# Side-chain requirements for a minibinder against a CarboxypepD_reg-like domain

The site on this CarboxypepD_reg-like domain-containing protein poses a mixed chemical problem. Its strands and loops expose aromatic and aliphatic side chains alongside acidic and basic ones, so a binder must cover nonpolar surface while accommodating charges of both signs.

Target sequence: MRKSIITFLILIIIVSCGPYRKTKNGYKIKGKTEIIFNGTDKSLNEKCLISGFVYSRDTKDFPISAKVKVGEYETETDGSGYFNLIVEPGNYKISTNYIGNNEEKIENVELKKNTRLIIMFELGTVAMY

Starting design, a helical minibinder of 84 residues: EEEEAEDEAKELLMEIFDFFFANRGRMSPKQLRKFIKKLKKYYRKIRSLLEQGGGGEDLEDLIELLKSMDFPEFLREVQEEDDD

The two are predicted to dock like this:
């Protein structure tokens, strides 16, 4: 409890001092990609499950039919911006694209047998030039 | 022992993710984003406690919290954040 109060106060200070200048080249919206879960699931039978969401920071919505690639594997998001893929163990580039947005990616993702990975892709955009 | 608590916390969180994925169509984009943020905070908390040498009491508190929650309670918490 008391540790949580101190941690909360530190977070408030950080947010209050956050960066003011995020944009370059005018109207650019910066993207963000984050692994939000990495664990083991033995029910995967020595394969890997990659799932997650694609979100557009520009439209503030979860785009349907955004393309997601895991190496040579490929899928598209559904109506909630959700995707999943079953892949073999390996080392992959994981990326996503959606029309009007910049690519988001994570390189050199090592997937061991029975890995469950959940990714949040937040797409940015570039001002029209 | 700490390994067992870590595994239990990750398993509970994974079950919550799966329930959430199955119900994703019942949420607005705003609710969906807030729910993802909340689940991410729980995962970050687990990782943080592990880096601090297992977390001990704090990890047990997180496991108790996850065991006490169900999806209606999670959804209610997300909706309360929407009102803010």
């Amino acid at each position: 409890m008391r540790k949580s109060i101190i941690t909360f106060l530190i977070l408030i200070i950080i947010v209050s001092c956050g960066p003011y200048r995020k944009t370059k080249n005018g109207y650019k919206i910066k993207g963000k990609t984050e692994i939000i879960f990495n664990g083991t699931d033995k029910s995967l039978n020595e394969k890997c499950l990659i799932s997650g969401f694609v979100y557009s920071r520009d439209t503030k919505d979860f785009p349907i039919s955004a393309k997601v690639k895991v190496g040579e594997y490929e899928t598209e998001t559904d109506g909630s911006g959700y995707f999943n893929l079953i892949v073999e163990p390996g080392n992959y580039k994981i990326s996503t694209n959606y029309i009007g947005n910049n690519e988001e990616k994570i390189e050199n993702v090592e997937l061991k047998k029975n890995t469950r990975l959940i990714i949040m892709f937040e797409l940015g955009t570039v001002a029209m030039y | 022992e700490e390994e067992e608590a870590e595994d239990e916390a990750k398993e509970l969180l994974m079950e919550i993710f799966d329930f959430f994925f199955a119900n994703r169509g019942r949420m607005s984009p705003k609710q969906l984003r807030k729910f993802i943020k909340k689940l991410k905070k729980y995962y970050r908390k687990i990782r943080s406690l592990l880096e601090q040498g297992g977390g001990g009491e704090d990890l047990e508190d997180l496991i108790e919290l996850l065991k006490s929650m169900d999806f209606p309670e999670f959804l209610r918490e997300v909706q309360e954040e929407d009102d803010d």

The binder's first helix lies against target F37, F53 and I118, while its second covers target I36, F62 and M120. Each candidate is made from, and compared with, the best design so far, called the reference. All structures and binding outcomes here are computational predictions, not assay results.

## 1. R24→N and K40→N

Combining R24→N with K40→N is computed to be strongly unfavorable. In the reference, binder R24 forms a salt bridge with target D78, and binder K40 forms one with target E34. Short, neutral asparagine can make neither, which may explain the result, although the candidate cannot be placed reliably on the target. The starting design remains the reference.

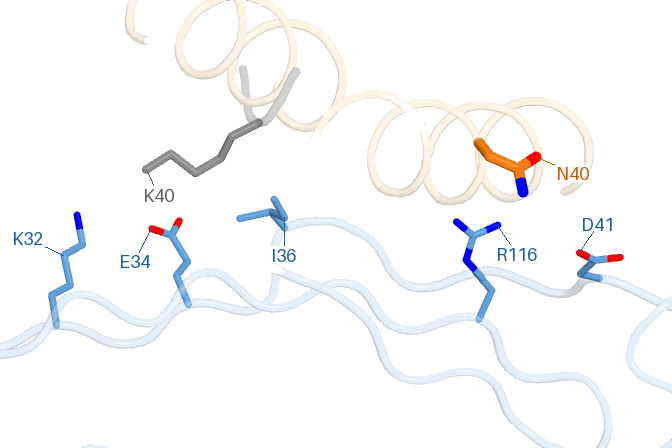
K40→N overlaid on the reference pose near target K32, E34 and I36, with the old side chain gray, the new one orange and target residues blue. Dashes in these pictures mark polar contacts in a single prediction; only those that persist from model to model count as bonds in the text.

## 2. L13→F and D58→Q

L13→F with D58→Q is computed to be unfavorable and is not kept. Binder F13 rests against target F37 as leucine did, and binder position 58 makes no persistent contact in either form. Binder Y43 loses its packing against target N38, perhaps because the bulkier ring disturbs its neighbors.

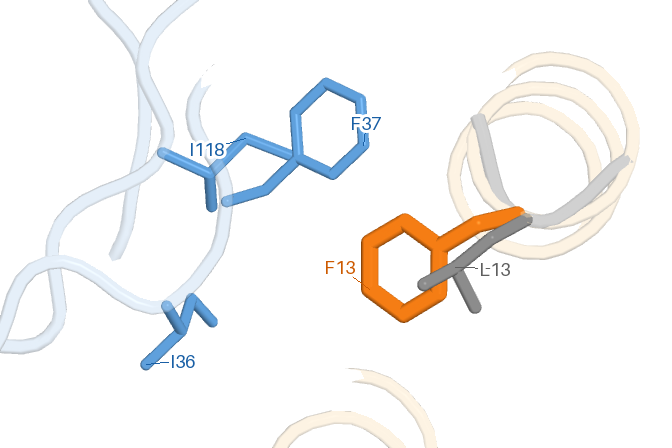
L13→F beside target I36, F37 and I118.

## 3. F21→M and R24→Q

The candidate carrying F21→M and R24→Q is discarded, as the pair is computed to be unfavorable. Binder M21 still touches target F53 and Y82 but no longer I118. Binder Q24 reduces the salt bridge with target D78 to a hydrogen bond and leaves target S80 and Y82. Binder F17 also moves from target I36 and F37 to F53, which binder F20 releases, suggesting poorer packing along the helix.

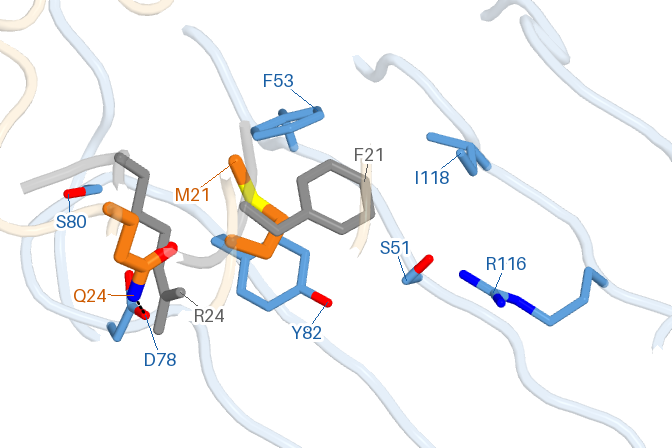
F21→M and R24→Q among target F53, D78, S80, Y82 and I118.

## 4. L13→M and K40→R

Together, L13→M and K40→R are computed to be roughly neutral, so the reference stands. Flexible binder M13 preserves the contact with target F37. Binder R40 keeps the salt bridge to target E34 and adds one to E122, but remains near the positive K32, while binder Y43 loses packing with target N38. The extra ion pair brings no evident net gain.

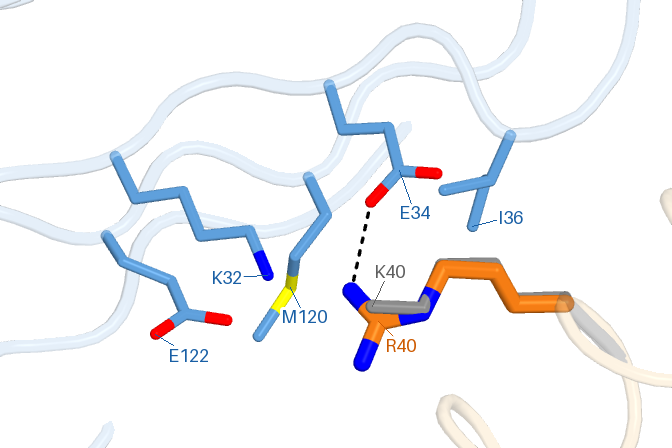
K40→R near target K32, E34, I36 and E122.

## 5. L13→V and L32→W

L13→V paired with L32→W is computed to be highly unfavorable and is dropped. Binder V13 still meets target F37, and binder W32 still meets target F53 and F62, but the binder shifts. Its F17, F20 and P29 separate from target F37, F53 and F62, respectively, a loss that a new salt bridge from binder K40 to target E122 apparently cannot offset. Tryptophan may be too large, valine too short, or both.

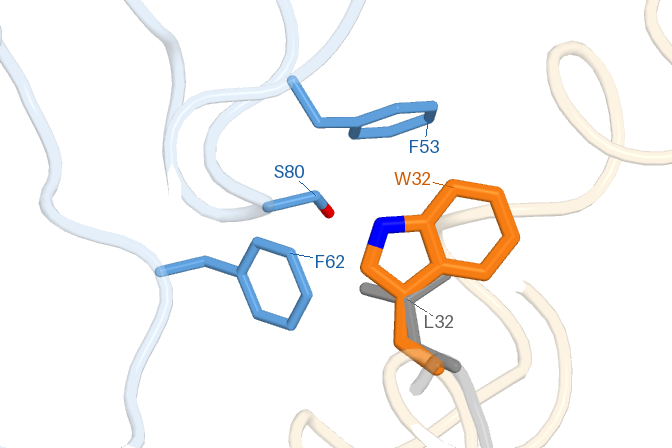
L32→W near target F53, F62 and S80, with the old binder overlaid on the new pose.

## 6. M14→D and Y43→H

The effect of M14→D with Y43→H is computed to be strongly unfavorable, and neither is retained. Binder D14 gains a salt bridge to target R116 but puts negative charge beside target D41, where methionine had packed. Binder H43 holds only target F37, giving up I36, N38 and the hydrogen bond to the N38 backbone. Repulsion and lost coverage are both plausible causes.

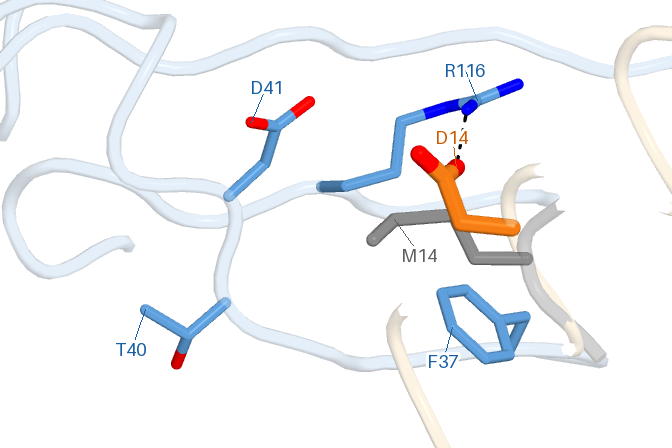
M14→D beside target F37, T40, D41 and R116.

## 7. M14→Y and R33→W

Introducing M14→Y and R33→W is computed to be unfavorable, leaving the reference unchanged. Binder Y14 keeps methionine's partners and adds a hydrogen bond to the target T40 backbone. Binder W33 trades the salt bridge with target E122 for packing against E122 and M120. Meanwhile binder L13, F17 and Y43 lose packing with target F37, I36 and N38, respectively, so the larger rings may cost their neighbors more than they add.

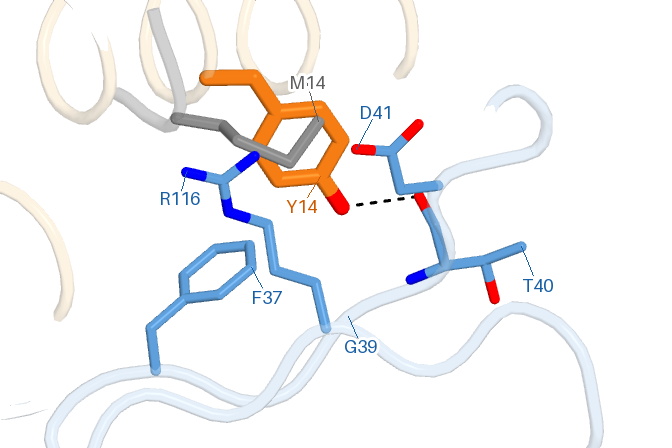
M14→Y with target F37, T40, D41 and R116.

## 8. F17→V and L32→E

F17→V with L32→E is computed to be very unfavorable and is rejected. No dependable bound arrangement emerges. In the reference, binder F17 spans target I36, F37 and I118, and binder L32 lies against target F53 and F62. Valine would probably leave a gap in the first patch, and glutamate would press a charge against the second.

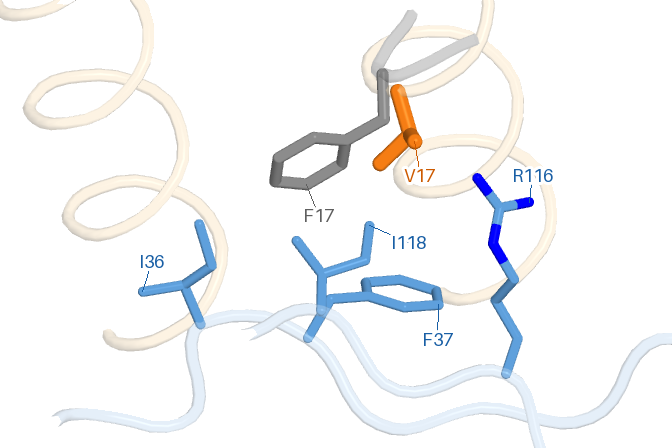
F17→V overlaid on the reference pose near target I36, F37 and I118.

## 9. R24→Y and P29→F

The pair R24→Y and P29→F is computed to be strongly unfavorable and is set aside. Without a reliable pose, the cause can only be inferred. Tyrosine cannot replace the salt bridge from binder R24 to target D78, and phenylalanine may crowd target F62, which the compact binder P29 touches in the reference.

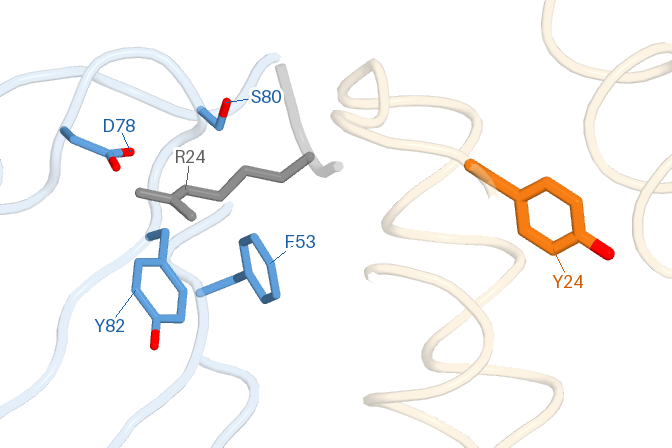
R24→Y overlaid on the reference pose beside target F53, D78, S80 and Y82.

## 10. K10→Q and L13→A

K10→Q together with L13→A is computed to be highly unfavorable, and the reference stays. The candidate's placement is uncertain. Binder K10 only grazes target F37 and N38 in the reference, whereas binder L13 packs against F37. Truncation to alanine could uncover that ring, but a role for the lost lysine cannot be excluded.

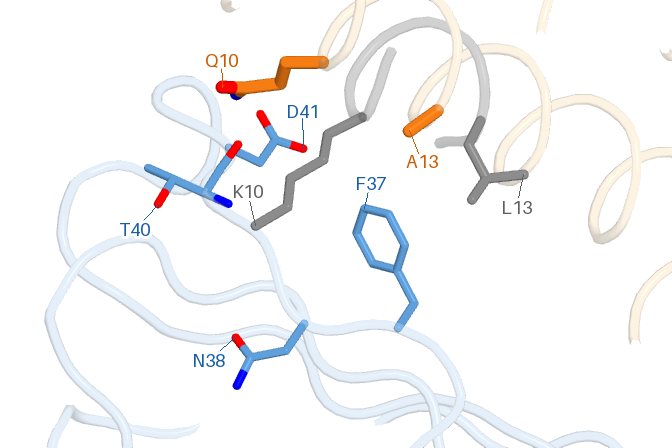
K10→Q and L13→A overlaid on the reference pose near target F37 and N38.

## 11. F20→Q and Y43→F

With F20→Q and Y43→F, the outcome is computed to be strongly unfavorable, and both are discarded. Polar binder Q20 lets go of target F53. Binder F43 keeps target I36 and F37 but, lacking a hydroxyl, loses N38 and its backbone hydrogen bond. The binder shifts, its L13 and F17 leaving target F37, which suggests that one or both original residues help hold it in register.

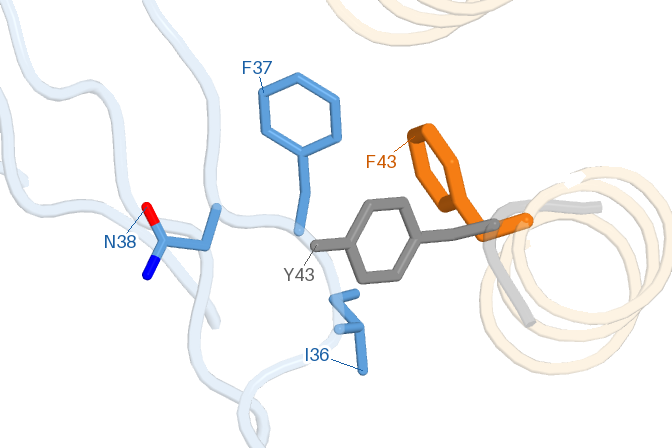
Y43→F against target I36, F37 and N38.

## 12. G25→L and I36→V

G25→L and I36→V are computed to make little difference and are not carried forward. In the binder's loop, L25 packs against target S80, which glycine only brushed, and binder R24 gains a hydrogen bond to that serine. Binder V36 retains target F53 and M120 but falls short of F62. These changes may cancel, or each may matter little.

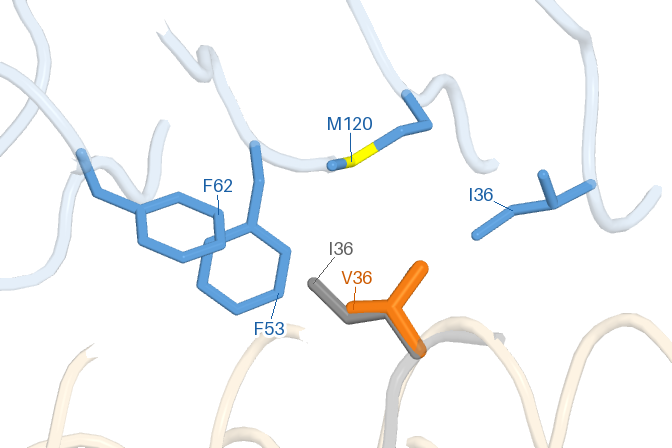
Binder I36→V facing target I36, F53, F62 and M120.

## 13. K40→Y and Y43→L

Pairing K40→Y with Y43→L is computed to be very unfavorable, so the reference holds. No trustworthy pose is available to interpret. The mutations remove both the charge that binder K40 offers target E34 and the hydroxyl that binder Y43 offers the target N38 backbone, plausibly loosening the second helix from the site.

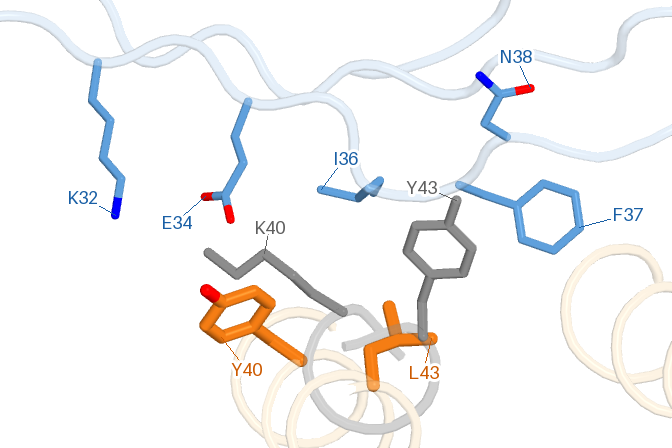
K40→Y and Y43→L overlaid on the reference pose near target E34, I36, F37 and N38.

## 14. L32→E and Y43→M

L32→E with Y43→M is likewise computed to be strongly unfavorable and is dropped. The bound geometry is again unresolved. Glutamate is a poor chemical match for target F53 and F62, and methionine cannot reproduce tyrosine's hydrogen bond to target N38. Both candidates containing L32→E fare badly, but each also alters another interface residue.

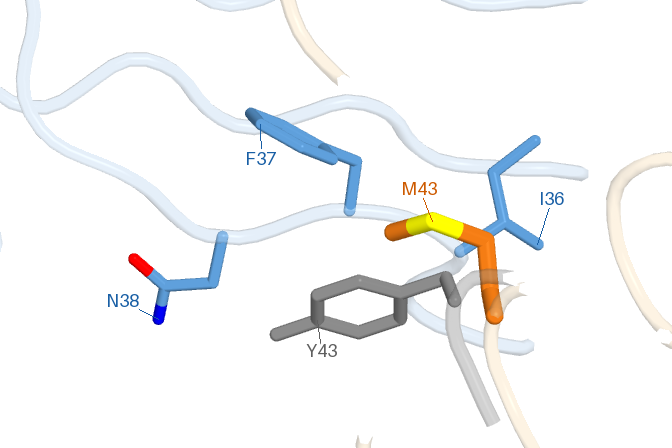
Y43→M overlaid on the reference pose beside target I36, F37 and N38.

## 15. L32→I and R33→K

The combination of L32→I and R33→K is computed to be essentially neutral and does not replace the reference. Binder I32 maintains leucine's contacts with target F53 and F62. Binder K33 keeps only target Y55, losing F62 and the E122 salt bridge but also escaping the like charge of R57. That bridge therefore appears dispensable in this setting.

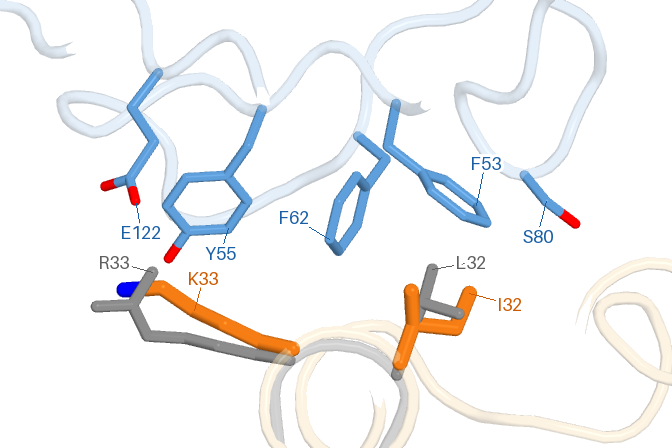
L32→I and R33→K near target F53, Y55, F62 and E122, with the old binder overlaid on the new pose.

## 16. D7→E and L62→F

D7→E with L62→F is computed to be favorable, and this candidate becomes the reference. Neither binder position, in the first and third helices respectively, touches the target consistently before or after, so the contacts do not explain the gain. Glutamate's greater helix propensity or altered packing within the binder might contribute.

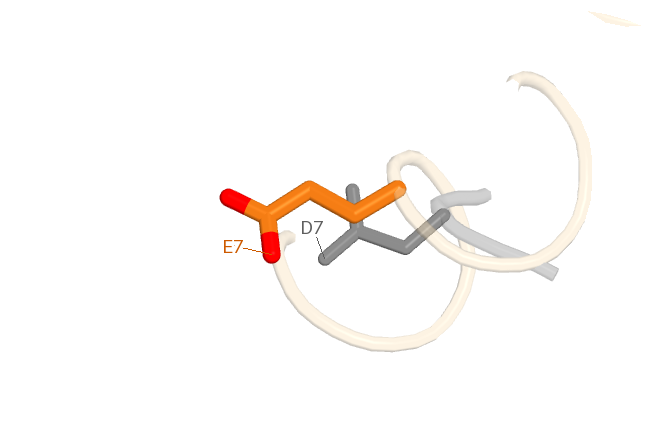
D7→E, with no target residue close enough to be drawn.

## 17. F17→Y and I36→Q

Adding F17→Y and I36→Q to the new reference is computed to be unfavorable, and neither is kept. Binder Y17 preserves the ring's packing and gains a hydrogen bond to the backbone of target I36. Binder Q36 retains target M120 but loses F53 and F62. The lost nonpolar contact is the likelier cause, though the mutations are not tested separately.

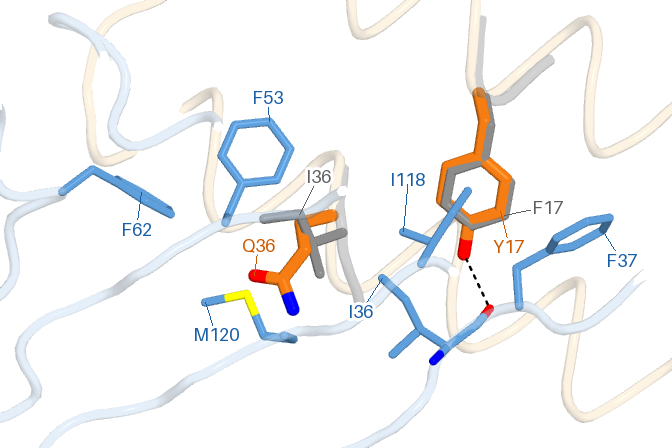
Binder F17→Y and I36→Q among target I36, F37, F53, F62 and M120.

## 18. F20→M and R47→E

F20→M combined with R47→E is computed to be favorable, and both join the reference. Binder M20 takes over the contact with target F53. Binder position 47 has no lasting target contact in either form, but nearby binder R44 gains a hydrogen bond to the target I35 backbone and is no longer close to target K32. Glutamate may reorient that arginine, or methionine may fit better; their contributions cannot be separated.

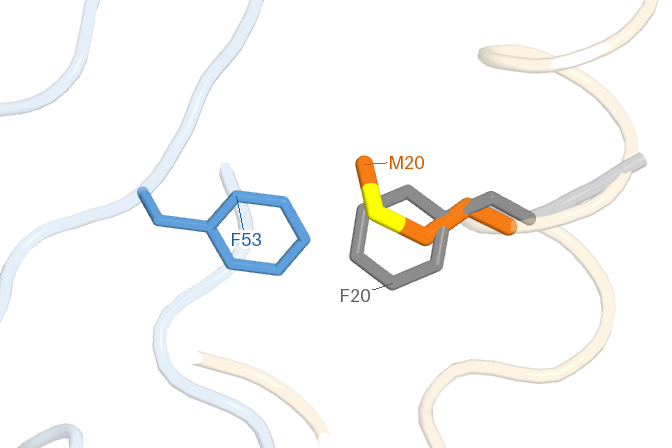
F20→M against target F53.

## 19. M14→D and I36→Y

M14→D with I36→Y is computed to be strongly unfavorable and is rejected. Binder D14 again pairs with target R116 while sitting near the like charge of D41. Binder Y36 touches target M120 but loses F53 and F62, suggesting that the ring fits poorly where isoleucine sat. Binder L13 and F17 also lose packing, and binder K10 loses a hydrogen bond that it makes to the target N38 backbone in the reference.

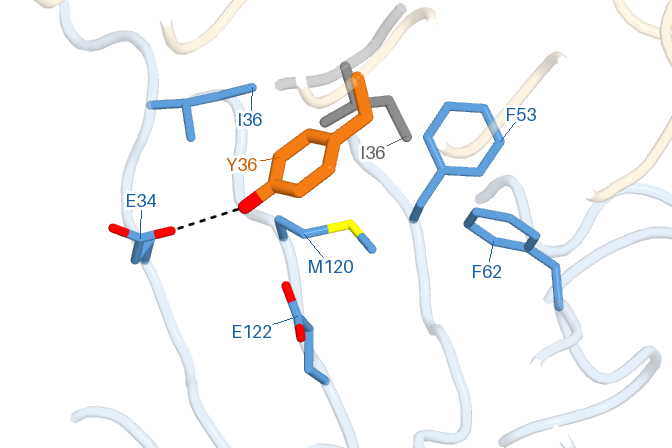
Binder I36→Y near target F53, F62, M120 and E122.

## What the target wants from a binder

The best design is candidate 18, carrying D7→E, F20→M, R47→E and L62→F. It is computed to be far more favorable than the start, with a confidently predicted interface.

Final sequence: EEEEAEEEAKELLMEIFDFMFANRGRMSPKQLRKFIKKLKKYYRKIESLLEQGGGGEDLEDFIELLKSMDFPEFLREVQEEDDD

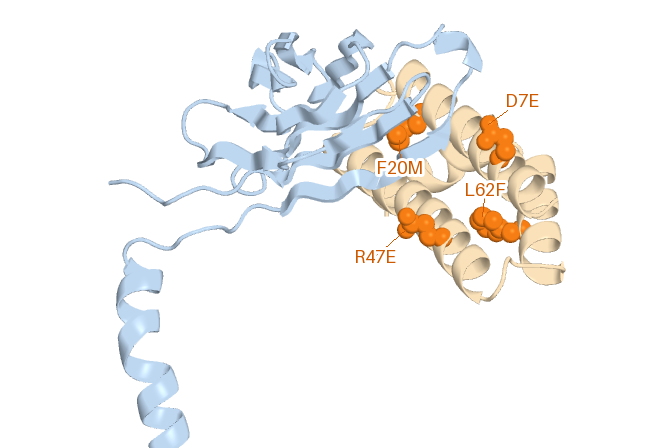
The final complex, with the target pale blue, the binder pale orange and side chains that differ from the start as orange spheres.

Because mutations come in pairs, preferences at single positions are inferences. The predictions favor a closely fitted nonpolar face. Binder L13, M14 and F17 surround target F37, while binder M20, F21, L32 and I36 gather around target F53, the last two joining binder P29 against target F62. Leucine or methionine suits binder position 13, methionine or phenylalanine position 20, leucine or isoleucine position 32, and isoleucine or valine position 36. Methionine remains preferred at 14, and phenylalanine at 17 and 21.

Around this face, the predictions favor binder R24 opposite target D78, lysine or arginine at binder position 40 opposite target E34, and binder Y43, which combines packing with a hydrogen bond to the target N38 backbone. Salt bridges from binder D18 to target R116 and from binder R44 to target E34 persist, though no candidate tests them.

The changes to avoid, on these predictions, are acidic residues at binder positions 14 and 32, glutamine at 20 or 36, small side chains at 13 or 17, bulky rings at 13, 29, 32 or 36, and removal of binder R24, Y43 or the positive charge at 40. Both favorable candidates preserve this interface chemistry, changing it only conservatively or altering positions away from direct contact.